# Side-chain replacements in a minibinder against bacterial SCO1/2

The target was a bacterial SCO1/2 protein, from a family associated with copper delivery to cytochrome c oxidase.

Target sequence, possibly one domain of the protein: MNKREFIKSATAASLGAVVLGAMPSISTAGERSHSFKSSSRDERRKKSFPNVPLVTHEGETVRFYDDLIKDKTVLINFMYARCADICPGMTANLKRVQKELGERVGRDIFMYSITLEPEYDTPAALKAYAELFRVRAGWKFLTGRKSDIELLRRQLGFTFSDPALDQDKTQHIGVVKYGIEPLERWGTCPALGNPKYIAEYIYWMEPSGQRPKLSEMMG

Starting minibinder, 64 residues: QTYYRKEKRFEYEDEYGVFDVVLDFLIEEDPDEDDDVLYSYVPDENGNKHLFVLVEGELRKLQQ

Folding the sequences together gives this model.
């Protein structure tokens, strides 16, 4: 019960869709004579999505914002392999979500599971975990430096105001943050929710207005 | 919709011994069991628990 209320509070992190990024007239001070071309939008978004280095379960080094988040539709959760109670059930349900999303995962929708225990979850350990669930292309398990992962957890809104709860890594498991980065549309949902509804939440965020029911697409 | 209760049993053997794997699950709206993803922790002969997953119709064990 308390986790659900904190999940709703984490949904307020969708304030990253604040209209401030829609004031391009201020950026007109960027003269053509300068070689500096860094986007001020990218710098603002990196505050919410720190561009820290991570390593995939396949051993590839990536930068969180530049390689995984920018211009993408994503689902993000936290886990660790030694989590015996919640994590296998969550990963099983996310495997069902990958199936519901179908061919789009790895094409234009990407799934990321970030470990809270990088000291134990090496790339090889995460690869074994991903293979256990027959995780398919487009879903990456991510490890890295503990300090970088803790920064990600906080800036992605996986937090509690009560320090005792916030320090308990089991309290940050069971929530999916999902969204469409270029549109600044973000939401959260229970990771153990109905896989068809989780897929529909993404479809309803899309600007096309084409929202076929999953049963109709599957049936 | 109809909920179905199923039990599946497997015998699995590797370098850690013989495992009697029992998966007990509830199927909600989809009766196709091959789409289910289930898990269990099963102790070996020394009492150390190993994670098993049934996925895509196949029982798999987390490699140590």
């Amino acid at each position: 019960m308390n986790k659900r209320e904190f999940i709703k509070s984490a949904t307020a992190a969708s304030l990253g869709a604040v209209v401030l990024g829609a004031m391009p007239s201020i950026s007109t001070a960027g003269e053509r004579s300068h070689s500096f071309k860094s986007s001020s939008r990218d710098e603002r978004r990196k505050k919410s999505f720190p561009n820290v280095p991570l390593v995939t379960h396949e051993g590839e080094t990536v930068r969180f914002y530049d390689d995984l988040i920018k211009d993408k539709t994503v689902l993000i959760n936290f886990m660790y392999a030694r989590c015996a109670d919640i994590c296998p059930g969550m990963t099983a349900n996310l495997k069902r979500v990958q199936k519901e999303l179908g061919e789009r995962v790895g094409r234009d929708i990407f799934m990321y599971s970030i470990t809270l225990e990088p000291e134990y979850d090496t790339p090889a350990a995460l690869k074994a975990y991903a293979e256990l669930f027959r995780v398919r292309a487009g879903w990456k398990f991510l490890t890295g430096r503990k300090s970088d992962i803790e920064l990600l957890r906080r800036q992605l809104g996986f937090t509690f105001s009560d320090p005792a709860l916030d320090q308990d890594k089991t309290q940050h498991i069971g929530v999916v943050k999902y969204g469409i980065e270029p549109l600044e549309r973000w939401g959260t949902c229970p990771a153990l929710g109905n896989p068809k509804y989780i897929a529909e939440y993404i479809y309803w965020m899309e600007p096309s207005g084409q929202r076929p029911k999953l049963s109709e697409m599957m049936g | 919709q109809t909920y179905y209760r199923k039990e599946k049993r497997f015998e699995y053997e590797d370098e850690y011994g013989v495992f009697d794997v029992v998966l007990d699950f509830l199927i909600e709206e989809d009766p196709d069991e091959d789409d289910d993803v289930l898990y269990s922790y099963v102790p070996d002969e020394n009492g150390n628990k190993h994670l098993f997953v049934l996925v895509e119709g196949e029982l798999r064990k987390l490699q140590q």

The site was mostly helical. Target residues P88, G89, A92, L132 and F133 formed a largely nonpolar surface, bordered by the positively charged K95, R96, K99, R134 and R136. The binder laid strands across this surface and reached the border with acidic side chains.

All structures and outcomes here were computed rather than measured, so experiments might show otherwise. Each round made one replacement in the baseline, meaning the best design up to that point.

## Round 1: D to L at position 36

The binder's D36 sat in a loop and had no consistent contact with the target. With leucine there, the design was a better predicted binder and became the baseline. L36 found no regular partner either, so the contacts did not explain the gain.

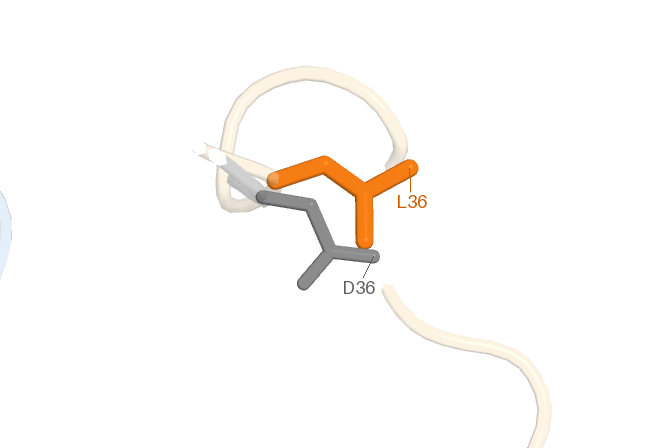
D to L at position 36, with the old side chain gray and the new one orange; target residues, blue in other close-ups, were too distant to draw. Only one of the repeated predictions is pictured each time, with dashes for its possible hydrogen bonds; a bond that most other predictions lack is treated as absent in the text.

## Round 2: E to K at position 58

On the binder's fifth strand, E58 formed a salt bridge with the target's R134. The lysine variant was predicted to bind far more weakly and was set aside. It could not be placed reliably on the target, probably because reversing the charge turned attraction to R134 into repulsion.

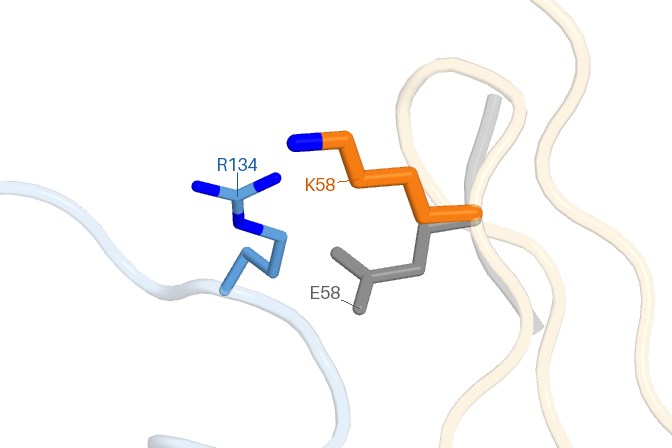
E to K at position 58, overlaid on the baseline pose beside target R134.

## Round 3: Y to T at position 39

Y39, on the binder's third strand, rested against target P88 and G89 and hydrogen-bonded to the backbone of D85. Threonine left the score about unchanged, and the baseline kept tyrosine. T39 touched target P88 and F133, while the binder's R60 gained a hydrogen bond to the backbone of target L132. These contacts may have offset the loss of the ring.

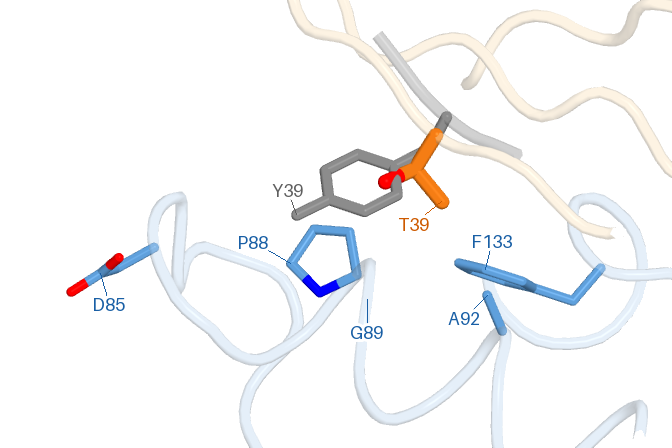
Y to T at position 39, with target D85, P88, G89, A92 and F133.

## Round 4: K to Q at position 61

K61, on the binder's fifth strand, only grazed target L132. Glutamine was inferior by the score and was not kept. Q61 made equally little contact, but elsewhere binder Y39 lost its hydrogen bond to the target backbone at D85, and binder R60 gained one at L132. That exchange offered no clear explanation for the decline.

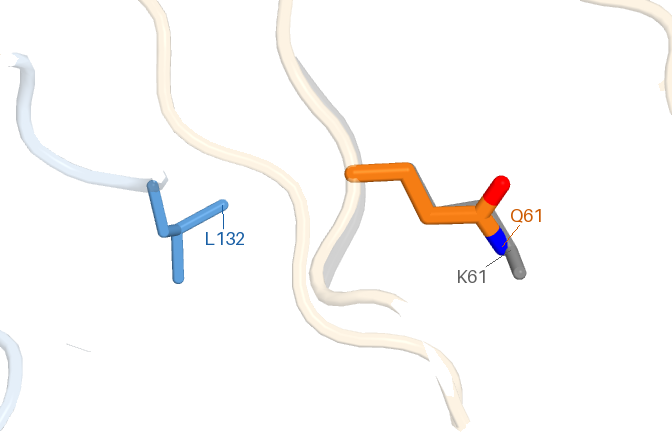
K to Q at position 61 near target L132, with the old binder overlaid on the new pose.

## Round 5: V to L at position 55

From the binder's fourth strand, V55 nestled among target K95, F133 and R134. Leucine made a far poorer predicted binder, so valine stayed. No dependable bound arrangement emerged. Leucine reaches farther and lacks valine's strand-favoring branch near the backbone, so it may have crowded the site or unsettled the strand.

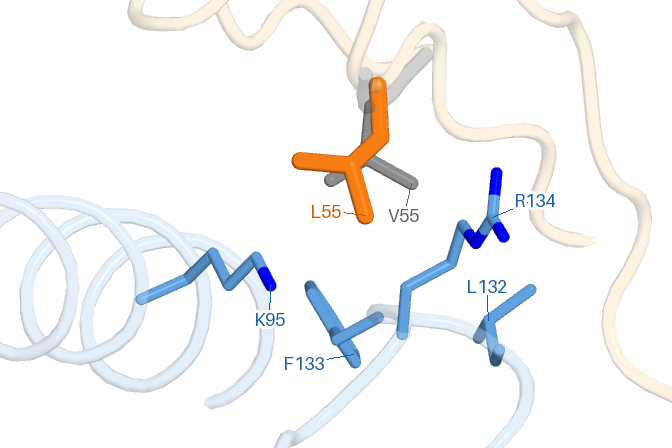
V to L at position 55, overlaid on the baseline pose among target K95, L132, F133 and R134.

## Round 6: P to E at position 31

The binder's loop residue P31 had no lasting contact with the target. The glutamate variant was predicted to bind more tightly, and E31 joined L36 in the baseline. It formed a salt bridge with target R96, which likely helped by pairing more of the positive border with an opposite charge.

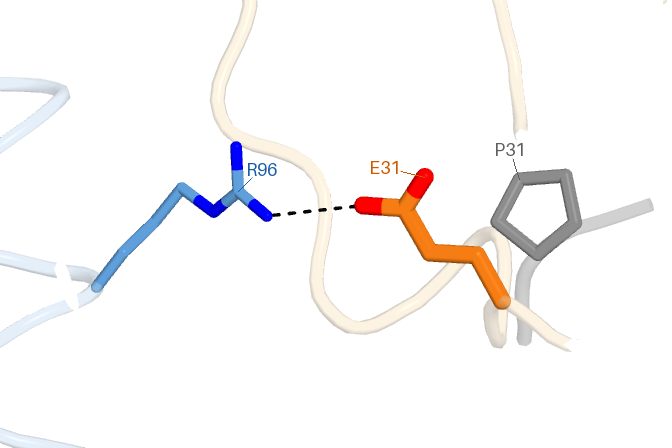
P to E at position 31, with target R96.

## Round 7: Y to I at position 41

Y41, on the binder's third strand, lay against target A84 and P88 and hydrogen-bonded to the A84 backbone. By the score, isoleucine was far inferior, and it was dropped. The binder's placement became uncertain. A compact, branched side chain probably could not reproduce the flat face that an aromatic ring offers to proline.

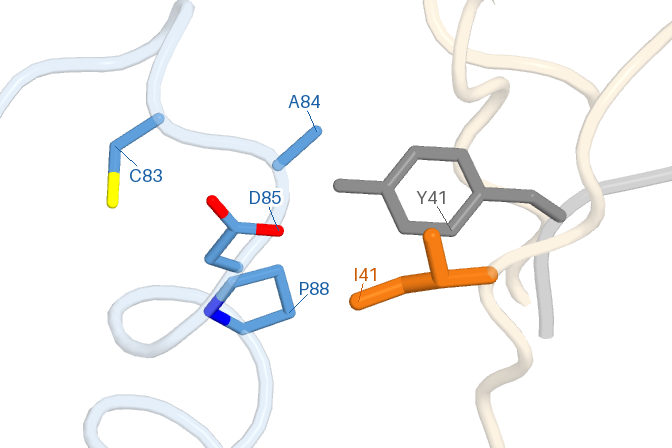
Y to I at position 41, with target C83, A84, D85 and P88.

## Round 8: E to R at position 58

The binder's E58 still paired with target R134 when arginine was tried in its place. Predicted binding was much weaker, and glutamate remained. As with lysine, no convincing complex formed in the model. The shared result for two differently shaped positive residues pointed to charge as the likely cause.

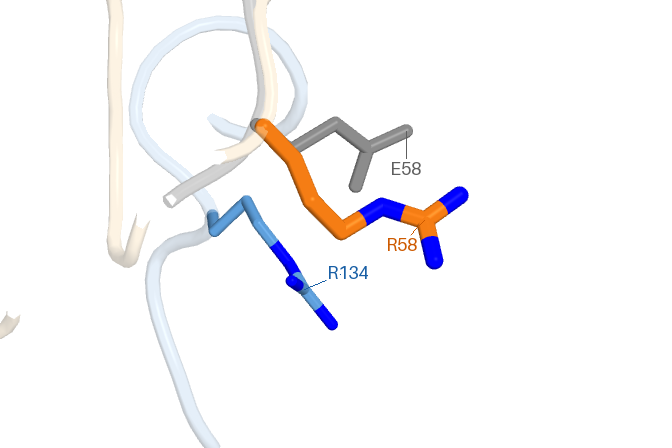
E to R at position 58, overlaid on the baseline pose beside target R134.

## Round 9: R to E at position 60

R60, on the binder's fifth strand, hydrogen-bonded to the backbone of target E131 and leaned on L132 and R134, close to the latter's like charge. Glutamate gave a much poorer predicted binder and was discarded. The variant had no well-defined position on the target. Although its charge complemented R134, glutamate is shorter and cannot donate a hydrogen bond to a backbone carbonyl, which may have mattered more.

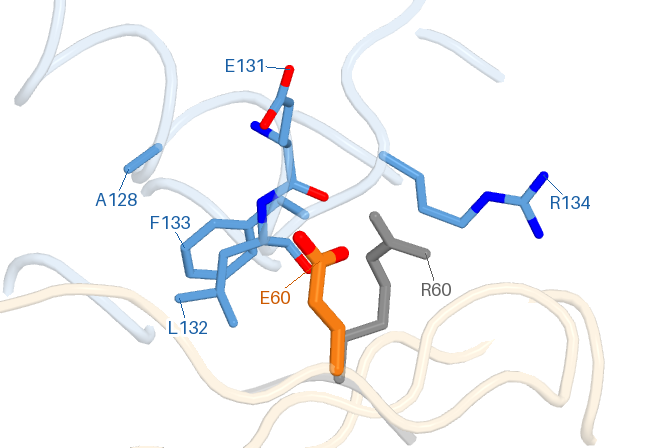
R to E at position 60, overlaid on the baseline pose with target A128, E131, L132, F133 and R134.

## Round 10: V to I at position 53

On the binder's fourth strand, V53 pressed against target L132 and F133. The isoleucine variant was far inferior by the score and went no further. I53 touched the same residues, and binder R60 gained a hydrogen bond to the L132 backbone. However, binder L51 lost contact with target L132, and binder L62 with target A128. The extra carbon may have wedged these neighbors away.

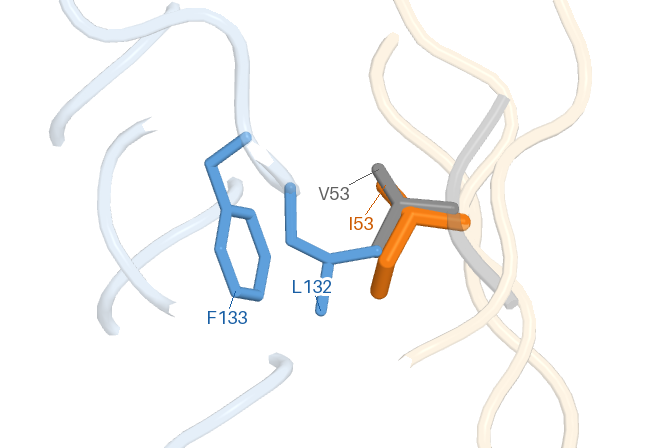
V to I at position 53, with target L132 and F133.

## Round 11: Y to F at position 41

The binder's Y41 contacted target A84 and P88, with a hydrogen bond to the A84 backbone. Phenylalanine, the same ring without the hydroxyl, was predicted to bind more tightly and entered the baseline. F41 kept the packing without the hydrogen bond. Together with the isoleucine result, this suggested that the ring mattered most, and that the hydroxyl's bond may not have repaid the cost of shedding water.

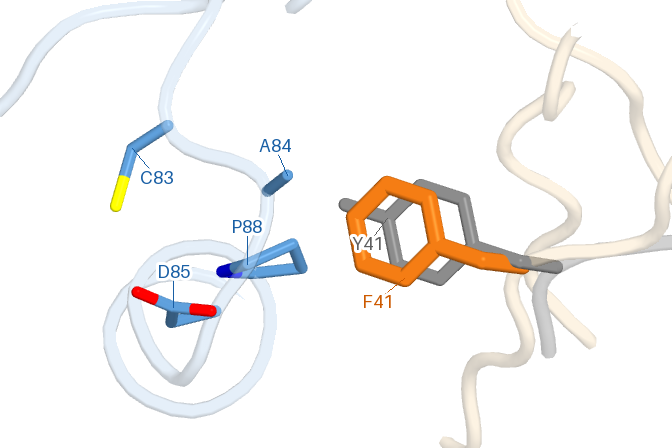
Y to F at position 41, with target C83, A84, D85 and P88.

## Round 12: R to Y at position 60

In the new baseline, binder R60 still bonded to the target's E131 backbone and lay along L132 and R134. With tyrosine, the design was predicted to bind far more weakly, so arginine stayed. The model gave no trustworthy placement, perhaps because a rigid ring could not follow the path of arginine's flexible chain.

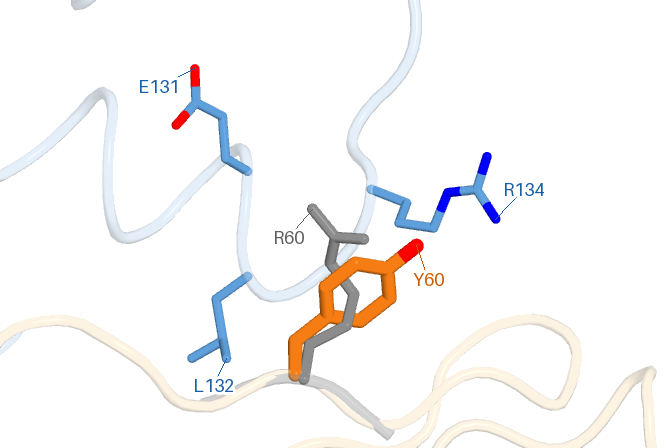
R to Y at position 60, overlaid on the baseline pose with target E131, L132 and R134.

## Round 13: R to L at position 60

Leucine next replaced the binder's R60 beside target E131, L132 and R134. The result was a poorer predicted binder, which was not retained. L60 still touched L132 and R134, but the E131 hydrogen bond was gone, and binder E56 lost its salt bridge to R134. The preserved packing may explain why leucine cost less than glutamate or tyrosine.

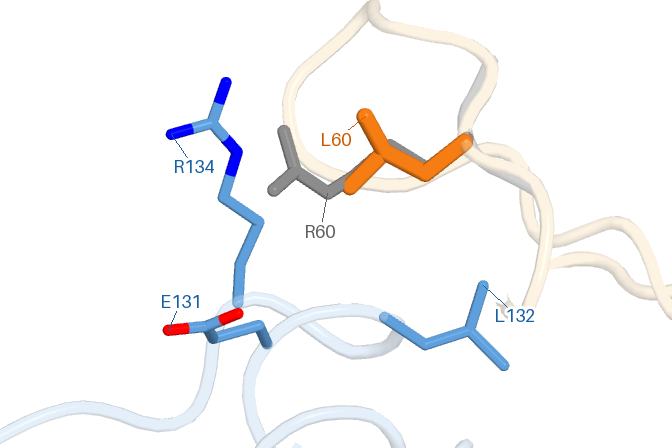
R to L at position 60, with target E131, L132 and R134.

## Round 14: R to F at position 60

This replacement put a nonpolar ring where binder R60 met the target's E131 backbone, L132 and R134. It proved far inferior by the score, leaving the baseline as it was. As with tyrosine, the bound arrangement was unresolved. Since nonpolar leucine did less harm, the ring's shape or bulk was probably an added problem.

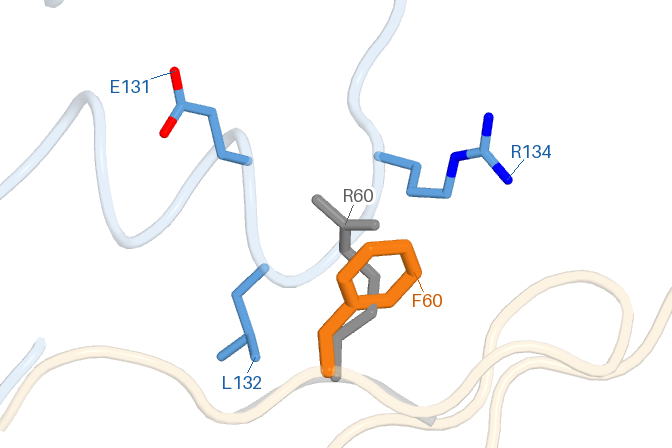
R to F at position 60, overlaid on the baseline pose with target E131, L132 and R134.

## Round 15: V to T at position 22

V22, on the binder's second strand, made no persistent contact with the target. The threonine variant was predicted to bind about equally well and was not carried forward. T22 also stayed out of the interface, and its similar shape probably suited the strand.

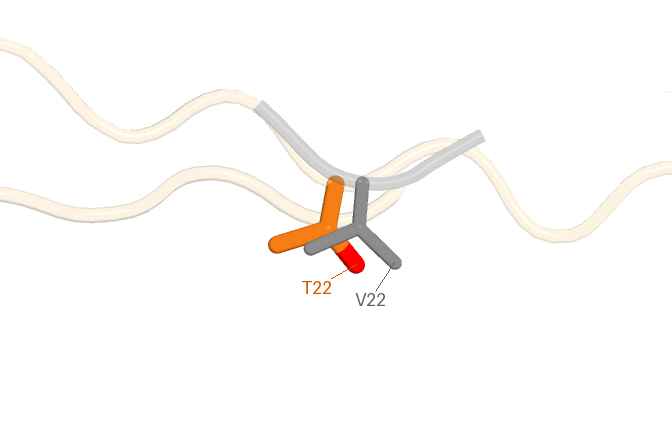
V to T at position 22, with no target residue near enough to draw.

## Round 16: K to W at position 61

The binder's K61 made only glancing contact with target L132. Tryptophan produced a far poorer predicted binder, and lysine was retained. W61 also just brushed L132, but the binder sat differently on the target. Because glutamine had also hurt, lysine may have had an indirect role that its contacts did not reveal.

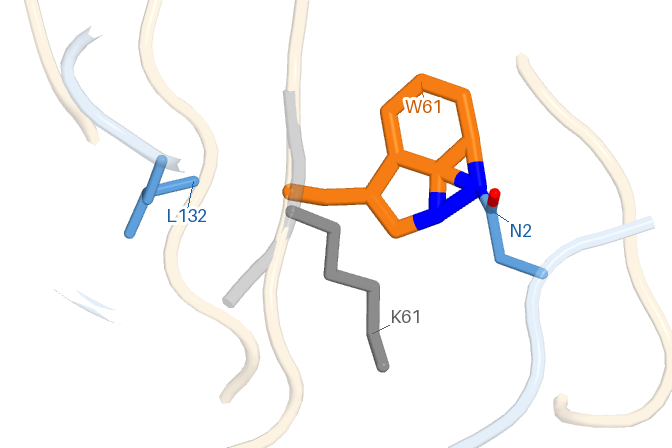
K to W at position 61, with target N2 and L132.

## The resulting design and the target's preferences

The best design came from round 11 and combined D to L at position 36, P to E at position 31 and Y to F at position 41. It was far superior to the start by the score, and its interface was predicted with confidence.

Final sequence: QTYYRKEKRFEYEDEYGVFDVVLDFLIEEDEDEDDLVLYSFVPDENGNKHLFVLVEGELRKLQQ

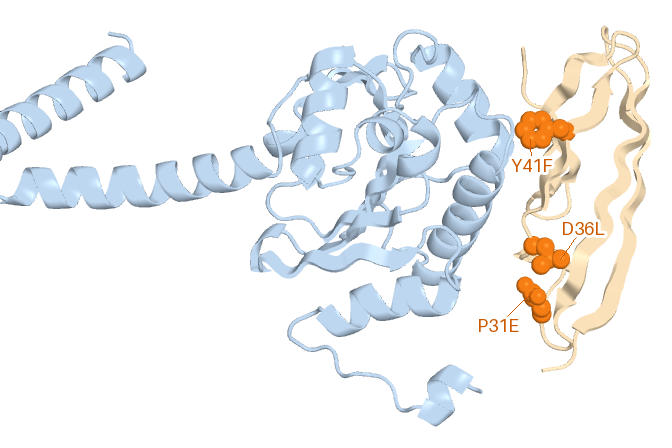
The final complex, with the target pale blue, the binder pale orange and side chains that differ from the start as orange spheres.

The predictions favored a closely fitted nonpolar center. In the binder, that meant an aromatic ring at position 41, preferably phenylalanine, against target A84 and P88, and valines at 53 and 55 beside target F133. Binder V37, L51 and L62 added packing but were not varied, while position 39 accepted tyrosine or threonine.

Around that center, the predictions favored acidic binder residues facing the target's positive border: E31 with R96 and E58 with R134. Binder D35 and E56, both untested, likewise paired with target K99 and with K95, R134 and R136, respectively. Position 60 was the exception, where arginine did best despite the nearby positive charge, probably by combining packing with a backbone hydrogen bond. Leucine at 36 and lysine at 61 were preferred for unclear reasons.

The changes to avoid, by these predictions, were positive charge at binder position 58, larger side chains at 53 or 55, loss of the ring at 41, and replacement of R60, especially by an acidic or aromatic residue.